# Reading a nanobody interface on a cofactor-biosynthesis protein

The target is a dinitrogenase iron-molybdenum cofactor biosynthesis protein, possibly a single domain of it.

Target sequence: MKICVTATGPGLEAPADPRFGRCAYFVIVDVDTMVAESISNSSASAASGAGIQAAQTIANAGAAALITGNIGPNAAETLKAAGVKVYLASGGTVREAVERFKKGELTETSSASVQPHSGMGRGGGRGGGRGGGRGQGGQNR

Starting nanobody, numbered sequentially along its chain, as the target is: EVQLVESGGGLVQAGGSLRLSCVASGISLKNRQSAWYRQPPGNERDWVATIFESATFYADSVKGRFTVSRDNAKNTLYLQMNSLEPEDTATYYCWDNGFGIWGQGTLVTVSS

The two are predicted to dock like this:
């Protein structure tokens, strides 16, 4: 299975890039082997449509999931139509983002319609609630 | 309305096996990222295993001994635990990423 991380450079040790359409690279990681293929984002300087073009690139690379910091609504809809699930992460390297994804620590954007962030931190939960260990190393409170 | 209910815990001798179940209600587990965590007595919760679509991931301490699976028709997540060791003693929780919720937990005690 392949997943994509938006990055500032190539490879697993590159910093993750919070920007989706304007990131420098798409790093495609095979999560079974941890082999990475890095694709330079040719749309990063586009006057318009950078997010849609980036979404098409990721879908064509065969990624089942995308890890990024921000994504525009049109790009998110394009990825959803292609069956690519979107996860939010901030900071760290590509490798660290993939590891957090494997642990279920990242928040999926498309499921948020039934799960407003319930108000205890970054907006993530803490304190007396049952969800105190919600894989929150990567989630806000 | 959304609930995760774990079961199948108990007392078992070292080297034994257990199968844990997590029944979901109010949501479908199909195509979701779901995980098992465990909390050893007096310690923090540790990640055990994750299932995402057809892919499975395991903590190093359980690889080769534990298997996570899902039955979409029964809306149930499973953890098959083989070759149990005393270090596996913990309360086991299932976790659904999309709703950010935990079950109530099921206690597994492995005696030497």
């Amino acid at each position: 299975m392949k997943i994509c991380v938006t990055a500032t450079g190539p490879g697993l040790e590159a910093p993750a890039d919070p920007r989706f359409g304007r990131c420098a690279y798409f790093v495609i990681v095979d999560v079974d082997t941890m082999v990475a293929e890095s694709i330079s984002n040719s749309s990063a300087s586009a006057a318009s449509g950078a997010g849609i073009q980036a979404a098409q690139t990721i879908a064509n690379a065969g990624a089942a999931a995308l890890i990024t910091g921000n994504i525009g609504p049109n790009a998110a809809e394009t990825l959803k139509a292609a069956g690519v699930k979107v996860y939010l992460a901030s900071g760290g390297t590509v490798r660290e983002a993939v590891e957090r994804f494997k642990k279920g620590e990242l928040t999926e954007t498309s499921s948020a319609s039934v799960q407003p962030h319930s108000g205890m931190g970054r907006g993530g939960g803490r304190g007396g609630g049952r969800g105190g260990g919600r894989g929150q190393g990567g989630q806000n409170r | 309305e959304v609930q995760l209910v774990e079961s199948g815990g108990g007392l078992v001798q070292a080297g034994g096996s257990l199968r844990l179940s997590c029944v979901a209600s109010g949501i479908s587990l199909k195509n979701r990222q779901s995980a098992w965590y465990r909390q050893p007595p007096g310690n923090e919760r540790d990640w055990v295993a994750t299932i995402f679509e057809s892919a499975t991931f395991y903590a190093d301490s359980v690889k080769g001994r534990f298997t996570v699976s899902r039955d979409n028709a029964k809306n149930t997540l499973y953890l098959q635990m083989n070759s149990l060791e005393p270090e596996d003693t913990a309360t086991y929780y299932c976790w659904d990423n999309g709703f950010g919720i935990w079950g109530q937990g099921t206690l597994v005690t492995v005696s030497s």

Every structure and every binding outcome below is computed, not measured; the effects are plausible, but they remain predictions.

## The CDR2 face and the end of CDR3

The first mutation is F52I, in CDR2. The F52I variant's predicted affinity for the target decreased, so the starting design remains the running best. In that design, the binder's Phe52 lies against a largely hydrophobic patch of the target made of Met1, Ala65, Tyr87 and Phe101, along with Lys85. The isoleucine variant has no reliably predicted pose, so its new contacts cannot be read. A likely reason for the loss is that isoleucine, smaller and without a ring, covers less of this broad patch.

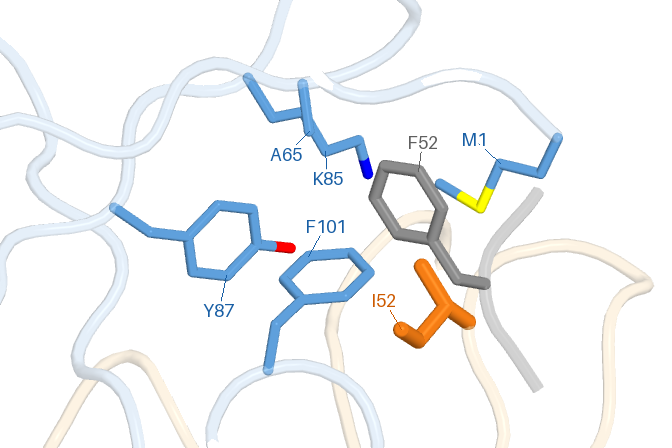
Close-up of F52I, with the old side chain in gray, the new one in orange and target residues Met1, Ala65, Lys85, Tyr87 and Phe101 in blue. The close-ups each come from a single predicted structure, whose polar contacts are dashed; only those that persist from model to model count as bonds in the text.

The next mutation, G100S, is near the end of CDR3. The binder bearing G100S is predicted to underperform the running best, and the starting design is kept. Gly100 has no lasting contact with the target, so no lost interaction accounts for the result, and the serine variant's placement is too uncertain to show a new one. Serine may cost the loop some of glycine's flexibility while being too short to offer much in return.

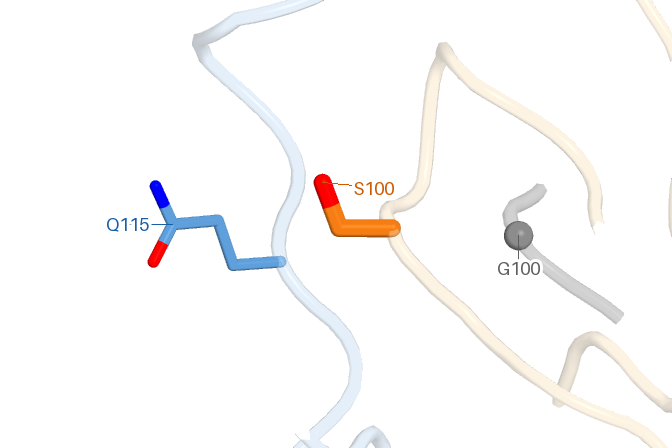
Close-up of G100S, with target residue Gln115.

Back in CDR2, T50I replaces a small polar residue with a greasy, branched one. Against the target, the T50I variant is predicted to perform worse than the running best, which stays unchanged. The side chain of Thr50 hydrogen-bonds to the backbone of the target's Lys102 and also rests against that residue. The model gives no trustworthy pose for Ile50, but isoleucine has no hydroxyl group, so it cannot make that hydrogen bond, which probably contributes to the loss.

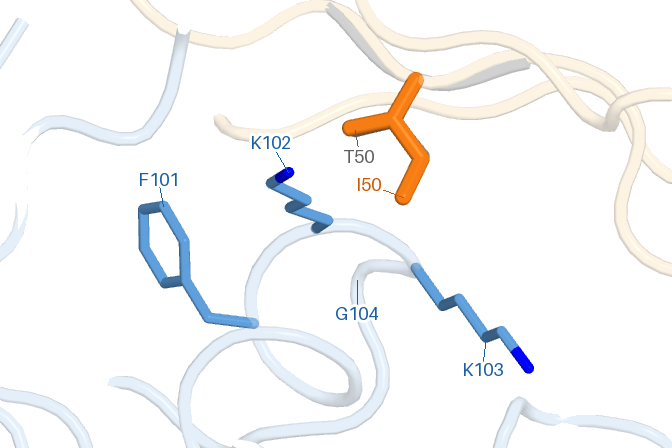
Close-up of T50I, with the variant laid onto the earlier design's pose and target residues Phe101, Lys102, Lys103 and Gly104.

T50P tests the same position with a rigid residue. Predicted affinity for the target after T50P is reduced, and the starting design carries on. The interaction at stake is again the one between Thr50 and Lys102. Proline's side chain cannot form a hydrogen bond either, so the same inference holds here, although the variant's pose is again too uncertain to confirm it.

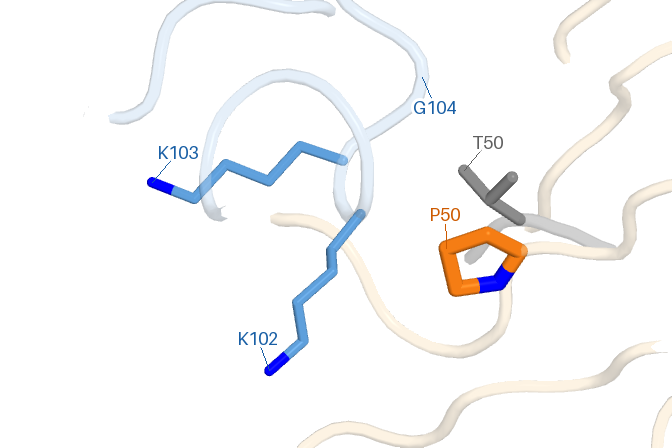
Close-up of T50P, with target residues Lys102, Lys103 and Gly104.

## CDR1 and CDR3 around Gly104

Q33I is a CDR1 mutation that exchanges a long polar side chain for a branched hydrophobic one. Predicted binding deteriorates versus the running best, so Gln33 is retained. Its side chain hydrogen-bonds to the backbone of the target's Phe101 and lies against Gly104. Where Ile33 would sit is not confidently modelled. Isoleucine lacks the hydrogen-bonding group, but it is also shorter and branched close to the backbone, and this difference in shape may be what matters most.

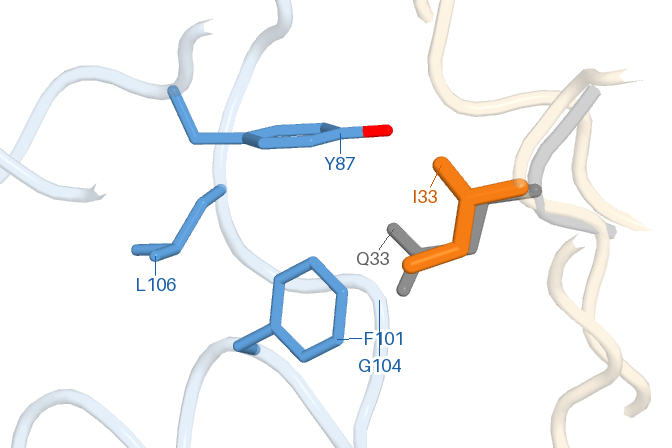
Close-up of Q33I, with target residues Tyr87, Phe101, Gly104 and Leu106.

F99L, in CDR3, trades an aromatic ring for a smaller hydrophobic side chain. In this model, F99L appears to leave the binder no better or worse at binding the target, and the running best does not change. Phe99 sits against the target's Val114 and Gln115, whereas Leu99 has no lasting contact in a pose that has shifted. The predicted binding survives without this packing, which suggests that the ring contributes little here.

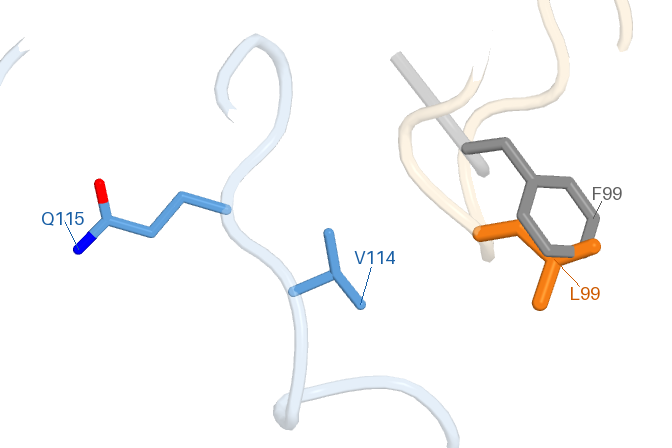
Close-up of F99L, with target residues Val114 and Gln115.

N97Q keeps the amide group in CDR3 but puts it on a longer side chain. The N97Q variant's predicted affinity for the target decreased, and asparagine stays. The side chain of Asn97 hydrogen-bonds to the backbone of both Gly104 and Leu106 on the target. The glutamine variant lacks a dependable pose, but since the chemical group is the same, the extra length is the natural suspect: it may carry the amide away from where those partners need it.

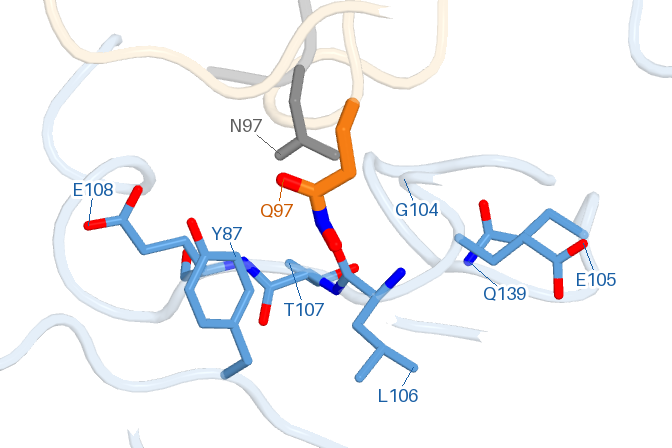
Close-up of N97Q, with target residues Tyr87, Gly104, Glu105, Leu106, Thr107, Glu108 and Gln139.

W95E puts an acidic side chain where CDR3 has a large aromatic one. The binder bearing W95E is predicted to underperform the running best, so the starting design is still the one to beat. The side chain of Trp95 hydrogen-bonds to the backbone of Gly104. No new contact can be assigned to Glu95 with confidence. Glutamate is much smaller and has no ring, so it probably cannot fill the space that tryptophan occupies.

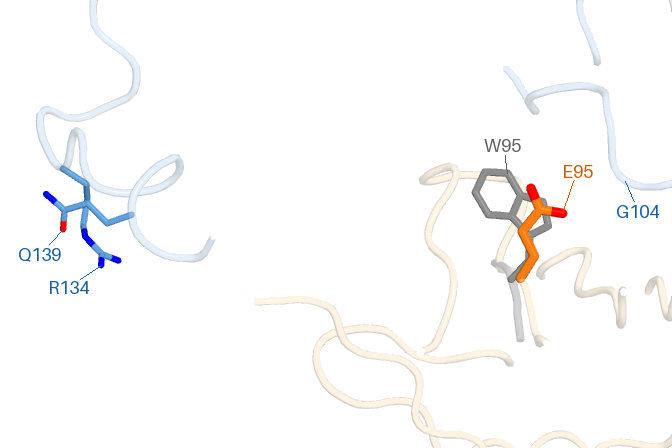
Close-up of W95E, with target residues Gly104, Arg134 and Gln139.

G98D adds a negative charge to CDR3. Against the target, the G98D variant is predicted to perform worse than the running best, and Gly98 is kept. The glycine makes only a fleeting contact with the target's Ser111, so the variant has little to lose in packing. Its own pose is unclear, but this stretch of the target includes the acidic Glu108, and repulsion between like charges is a reasonable guess.

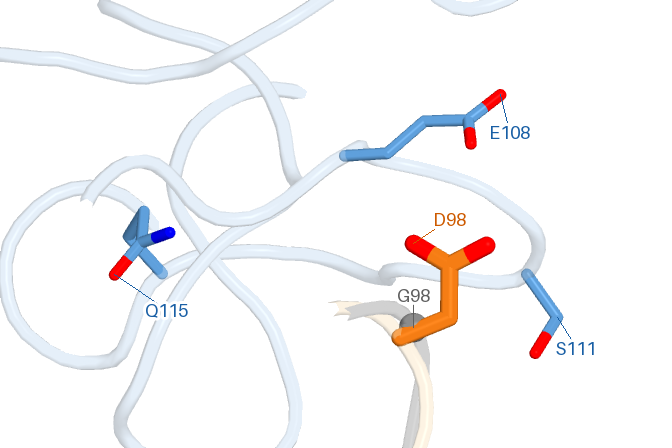
Close-up of G98D, with target residues Glu108, Ser111 and Gln115.

## From the CDR2 edge to the end of CDR3

F57L shortens an aromatic side chain at the edge of CDR2. Predicted affinity for the target after F57L is reduced, and the starting design remains in place. Phe57 rests against the target's Val31 and Lys102. Leucine is hydrophobic too, so loss of greasy character is not the obvious explanation; the smaller, non-aromatic surface it offers those residues may be. The model does not place Leu57 well enough to check.

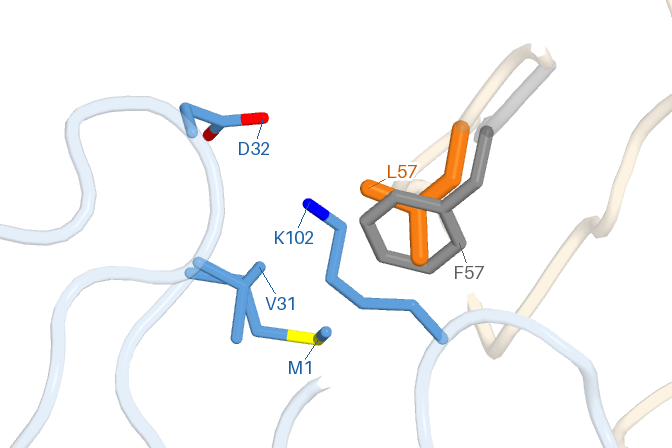
Close-up of F57L, with target residues Met1, Val31, Asp32 and Lys102.

G100R returns to the end of CDR3, this time with a long, positively charged side chain. Predicted binding improves greatly over the running best, so this variant replaces the starting design and Arg100 is carried forward. Gly100 has no steady contact, while Arg100 grazes Thr107, Met120 and Gly121 as the pose shifts. The hydrogen bond from Asn97 to the backbone of Gly104 is lost along the way. Arginine's reach probably helps, but such light contacts do not fully explain so large a gain.

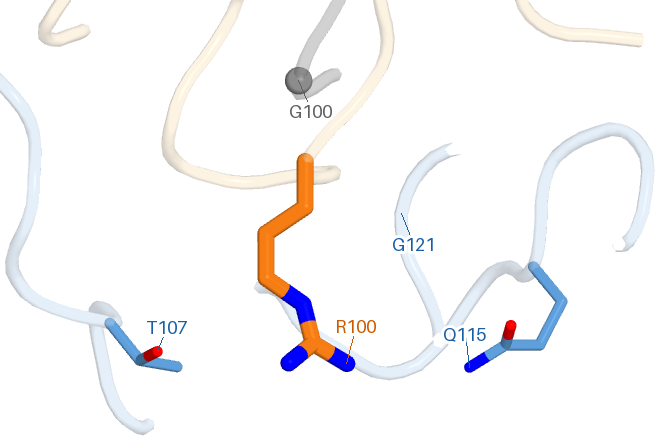
Close-up of G100R, with target residues Thr107, Gln115 and Gly121.

F52V, made in the Arg100 background, cuts the CDR2 ring down to a small branched side chain. In this model, F52V appears to leave the binder worse at binding the target, so Phe52 stays. This time the contacts can be read. Phe52 covers Met1, Ala65, Lys85, Tyr87 and Phe101; Val52 keeps only Met1 and Phe101 in a shifted pose. The smaller side chain seems unable to span the patch, in line with the result for isoleucine.

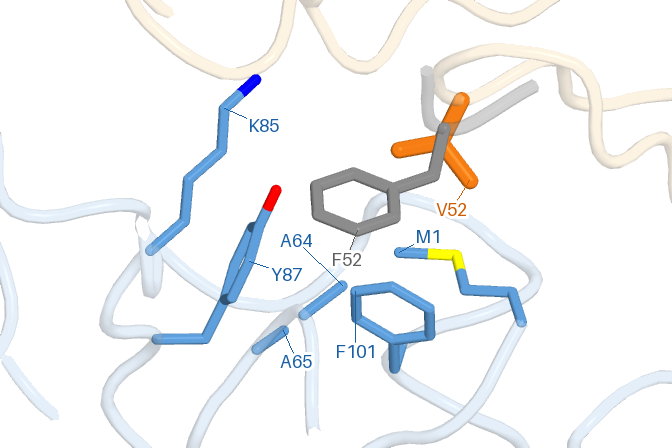
Close-up of F52V, with target residues Met1, Ala64, Ala65, Lys85, Tyr87 and Phe101.

G98F gives the CDR3 glycine a bulky aromatic side chain. The G98F variant's predicted affinity for the target was maintained, and the Arg100 design remains the running best. Gly98 only brushes Glu108, whereas Phe98 rests against Glu108 and Ser110 after a shift in pose. The added packing brings no predicted benefit, but bulk is evidently tolerated here. That leaves charge as the likelier problem with aspartate.

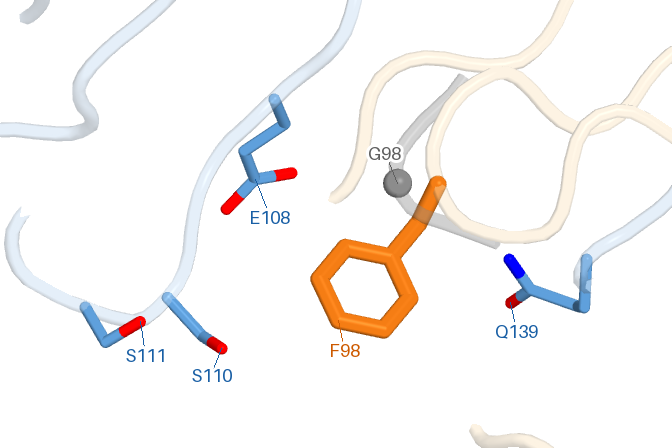
Close-up of G98F, with target residues Glu108, Ser110, Ser111 and Gln139.

## CDR2 beside Met1, and CDR1

E53D keeps the negative charge in CDR2 but shortens the side chain. The binder bearing E53D is predicted to perform like the running best, which is not replaced. Glu53 lies against the target's Met1; Asp53 has no steady contact, and the pose moves. With the charge preserved and the packing gone, the unchanged prediction suggests that this contact with Met1 matters little.

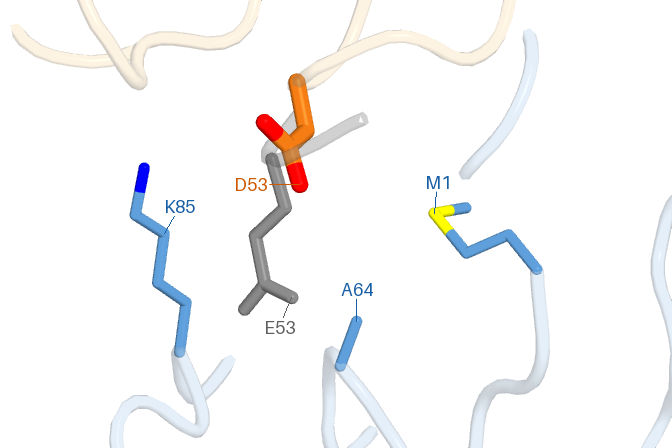
Close-up of E53D, with target residues Met1, Ala64 and Lys85.

R32K swaps one positively charged CDR1 side chain for another. Against the target, the R32K variant is predicted to perform far better than the running best, so it takes over, and Lys32 joins Arg100 in the design carried forward. Arg32 has no steady contact, and Lys32 only skims the target's Lys85, a like-charged neighbor that offers no obvious attraction. The pose also shifts, and Asn97 regains its hydrogen bond to the backbone of Gly104. That recovery may contribute, but the direct contacts of Lys32 do not explain the size of the gain.

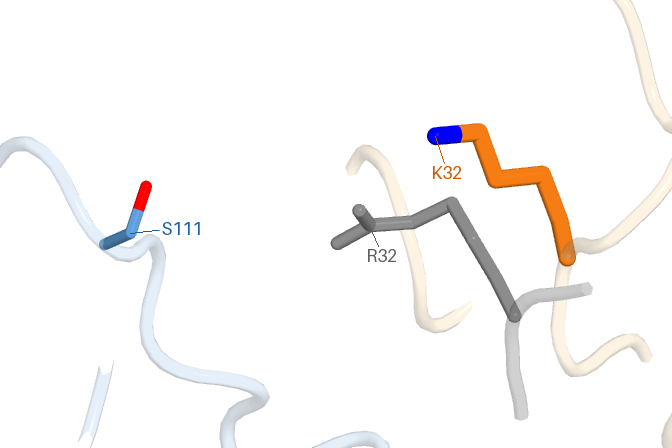
Close-up of R32K, with target residue Ser111.

A35Q puts a long polar side chain in place of a very small one in CDR1. Predicted affinity for the target after A35Q is greatly reduced, and the design with Lys32 and Arg100 stands. Ala35 lightly touches Lys103, and Gln35 lightly touches both Lys103 and Gly104. Around it, however, the pose shifts: Gln33 no longer lies against Gly104, and Phe57 loses its packing on Phe101. The larger side chain probably crowds this spot and disturbs its neighbors.

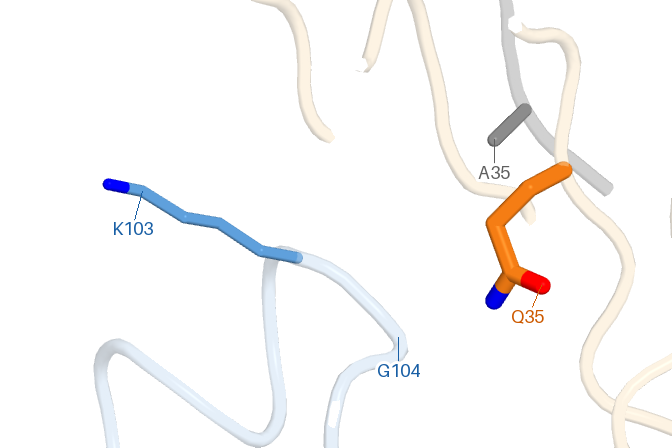
Close-up of A35Q, with target residues Lys103 and Gly104.

Q33M revisits the CDR1 glutamine with an unbranched hydrophobic side chain of similar length. Predicted binding holds steady versus the running best, so Gln33 is kept. The glutamine's hydrogen bond to the backbone of Phe101 disappears, but Met33 packs against both Phe101 and Gly104. Elsewhere in the shifted pose, Glu53 gains a salt bridge with the target's Lys85, while Asn97 no longer packs on Gly104. A long, flexible side chain apparently suffices here, which fits the poorer prediction for the shorter, branched isoleucine.

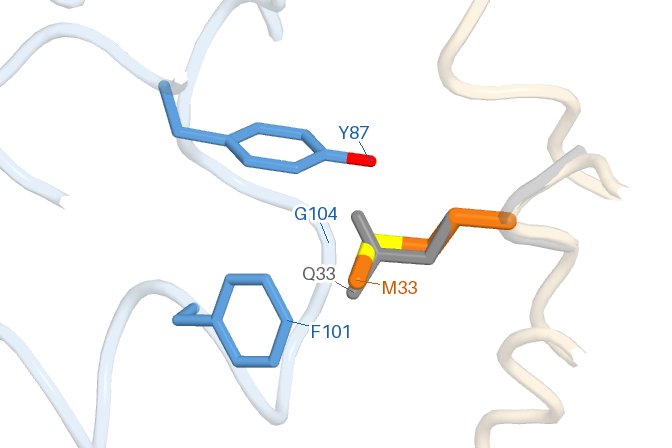
Close-up of Q33M, with the old binder laid onto the new pose and target residues Tyr87, Phe101 and Gly104.

W95N replaces the CDR3 tryptophan with a small polar residue. In this model, W95N appears to leave the binder far worse at binding the target, and Trp95 stays. The hydrogen bond from Trp95 to the backbone of Gly104 is gone, and Asn95 finds no steady contact. Asn97 also loses its hydrogen bond to, and packing on, Gly104, while Phe57 loses Phe101. Like glutamate, asparagine is too small to replace the large aromatic side chain, which probably helps hold this region together.

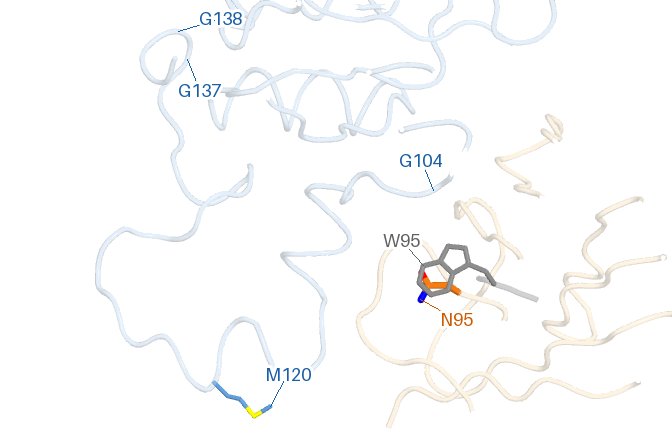
Close-up of W95N, with target residues Gly104, Met120, Gly137 and Gly138.

The overall best is therefore the starting nanobody with R32K/G100R, predicted to bind far better than the original.

Final design: EVQLVESGGGLVQAGGSLRLSCVASGISLKNKQSAWYRQPPGNERDWVATIFESATFYADSVKGRFTVSRDNAKNTLYLQMNSLEPEDTATYYCWDNGFRIWGQGTLVTVSS

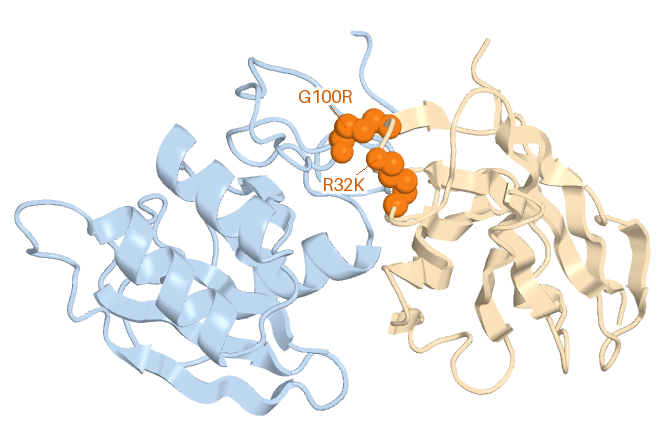
The whole final complex, with the target in pale blue, the binder in pale orange and the side chains that differ from the start as orange spheres.

## What this target wants from a binder

The predictions favor a binder that lays aromatic side chains across the target's hydrophobic patch and reads the exposed backbone from Phe101 to Leu106 with well-placed polar groups.

In CDR2, position 52 favors phenylalanine, which spans Met1, Ala65, Lys85, Tyr87 and Phe101; both smaller, branched replacements are predicted to be worse. Position 57 also favors phenylalanine over leucine. Position 50 favors threonine, whose side chain can hydrogen-bond to the backbone of Lys102, as neither isoleucine nor proline can. Position 53 is more forgiving, at least when the negative charge is kept.

In CDR1, position 33 favors a long, unbranched side chain: glutamine and methionine are predicted to be equivalent, while isoleucine is worse. Position 35 favors a small residue, and a bulky polar one there is best avoided. Lysine is strongly favored over arginine at position 32, though the contacts give no clear reason.

In CDR3, position 95 favors tryptophan, with smaller polar or acidic residues predicted to be costly. Position 97 favors asparagine, and even one extra carbon in the side chain appears harmful. Position 98 tolerates glycine or phenylalanine, but a negative charge near Glu108 is best avoided. Position 99 accepts either phenylalanine or leucine. Position 100 strongly favors arginine over glycine, while serine is predicted to be worse than glycine; reach and positive charge may both matter, and these trials do not separate them.

Tyr37 and Trp47, in the framework, also contact Lys102 and Lys103 in the final model. Neither was varied, so their importance remains open. The broader lesson is that contacts alone are an incomplete guide: the largest predicted gains come from side chains that touch the target only lightly when introduced, and some visible packing can be lost at no predicted cost.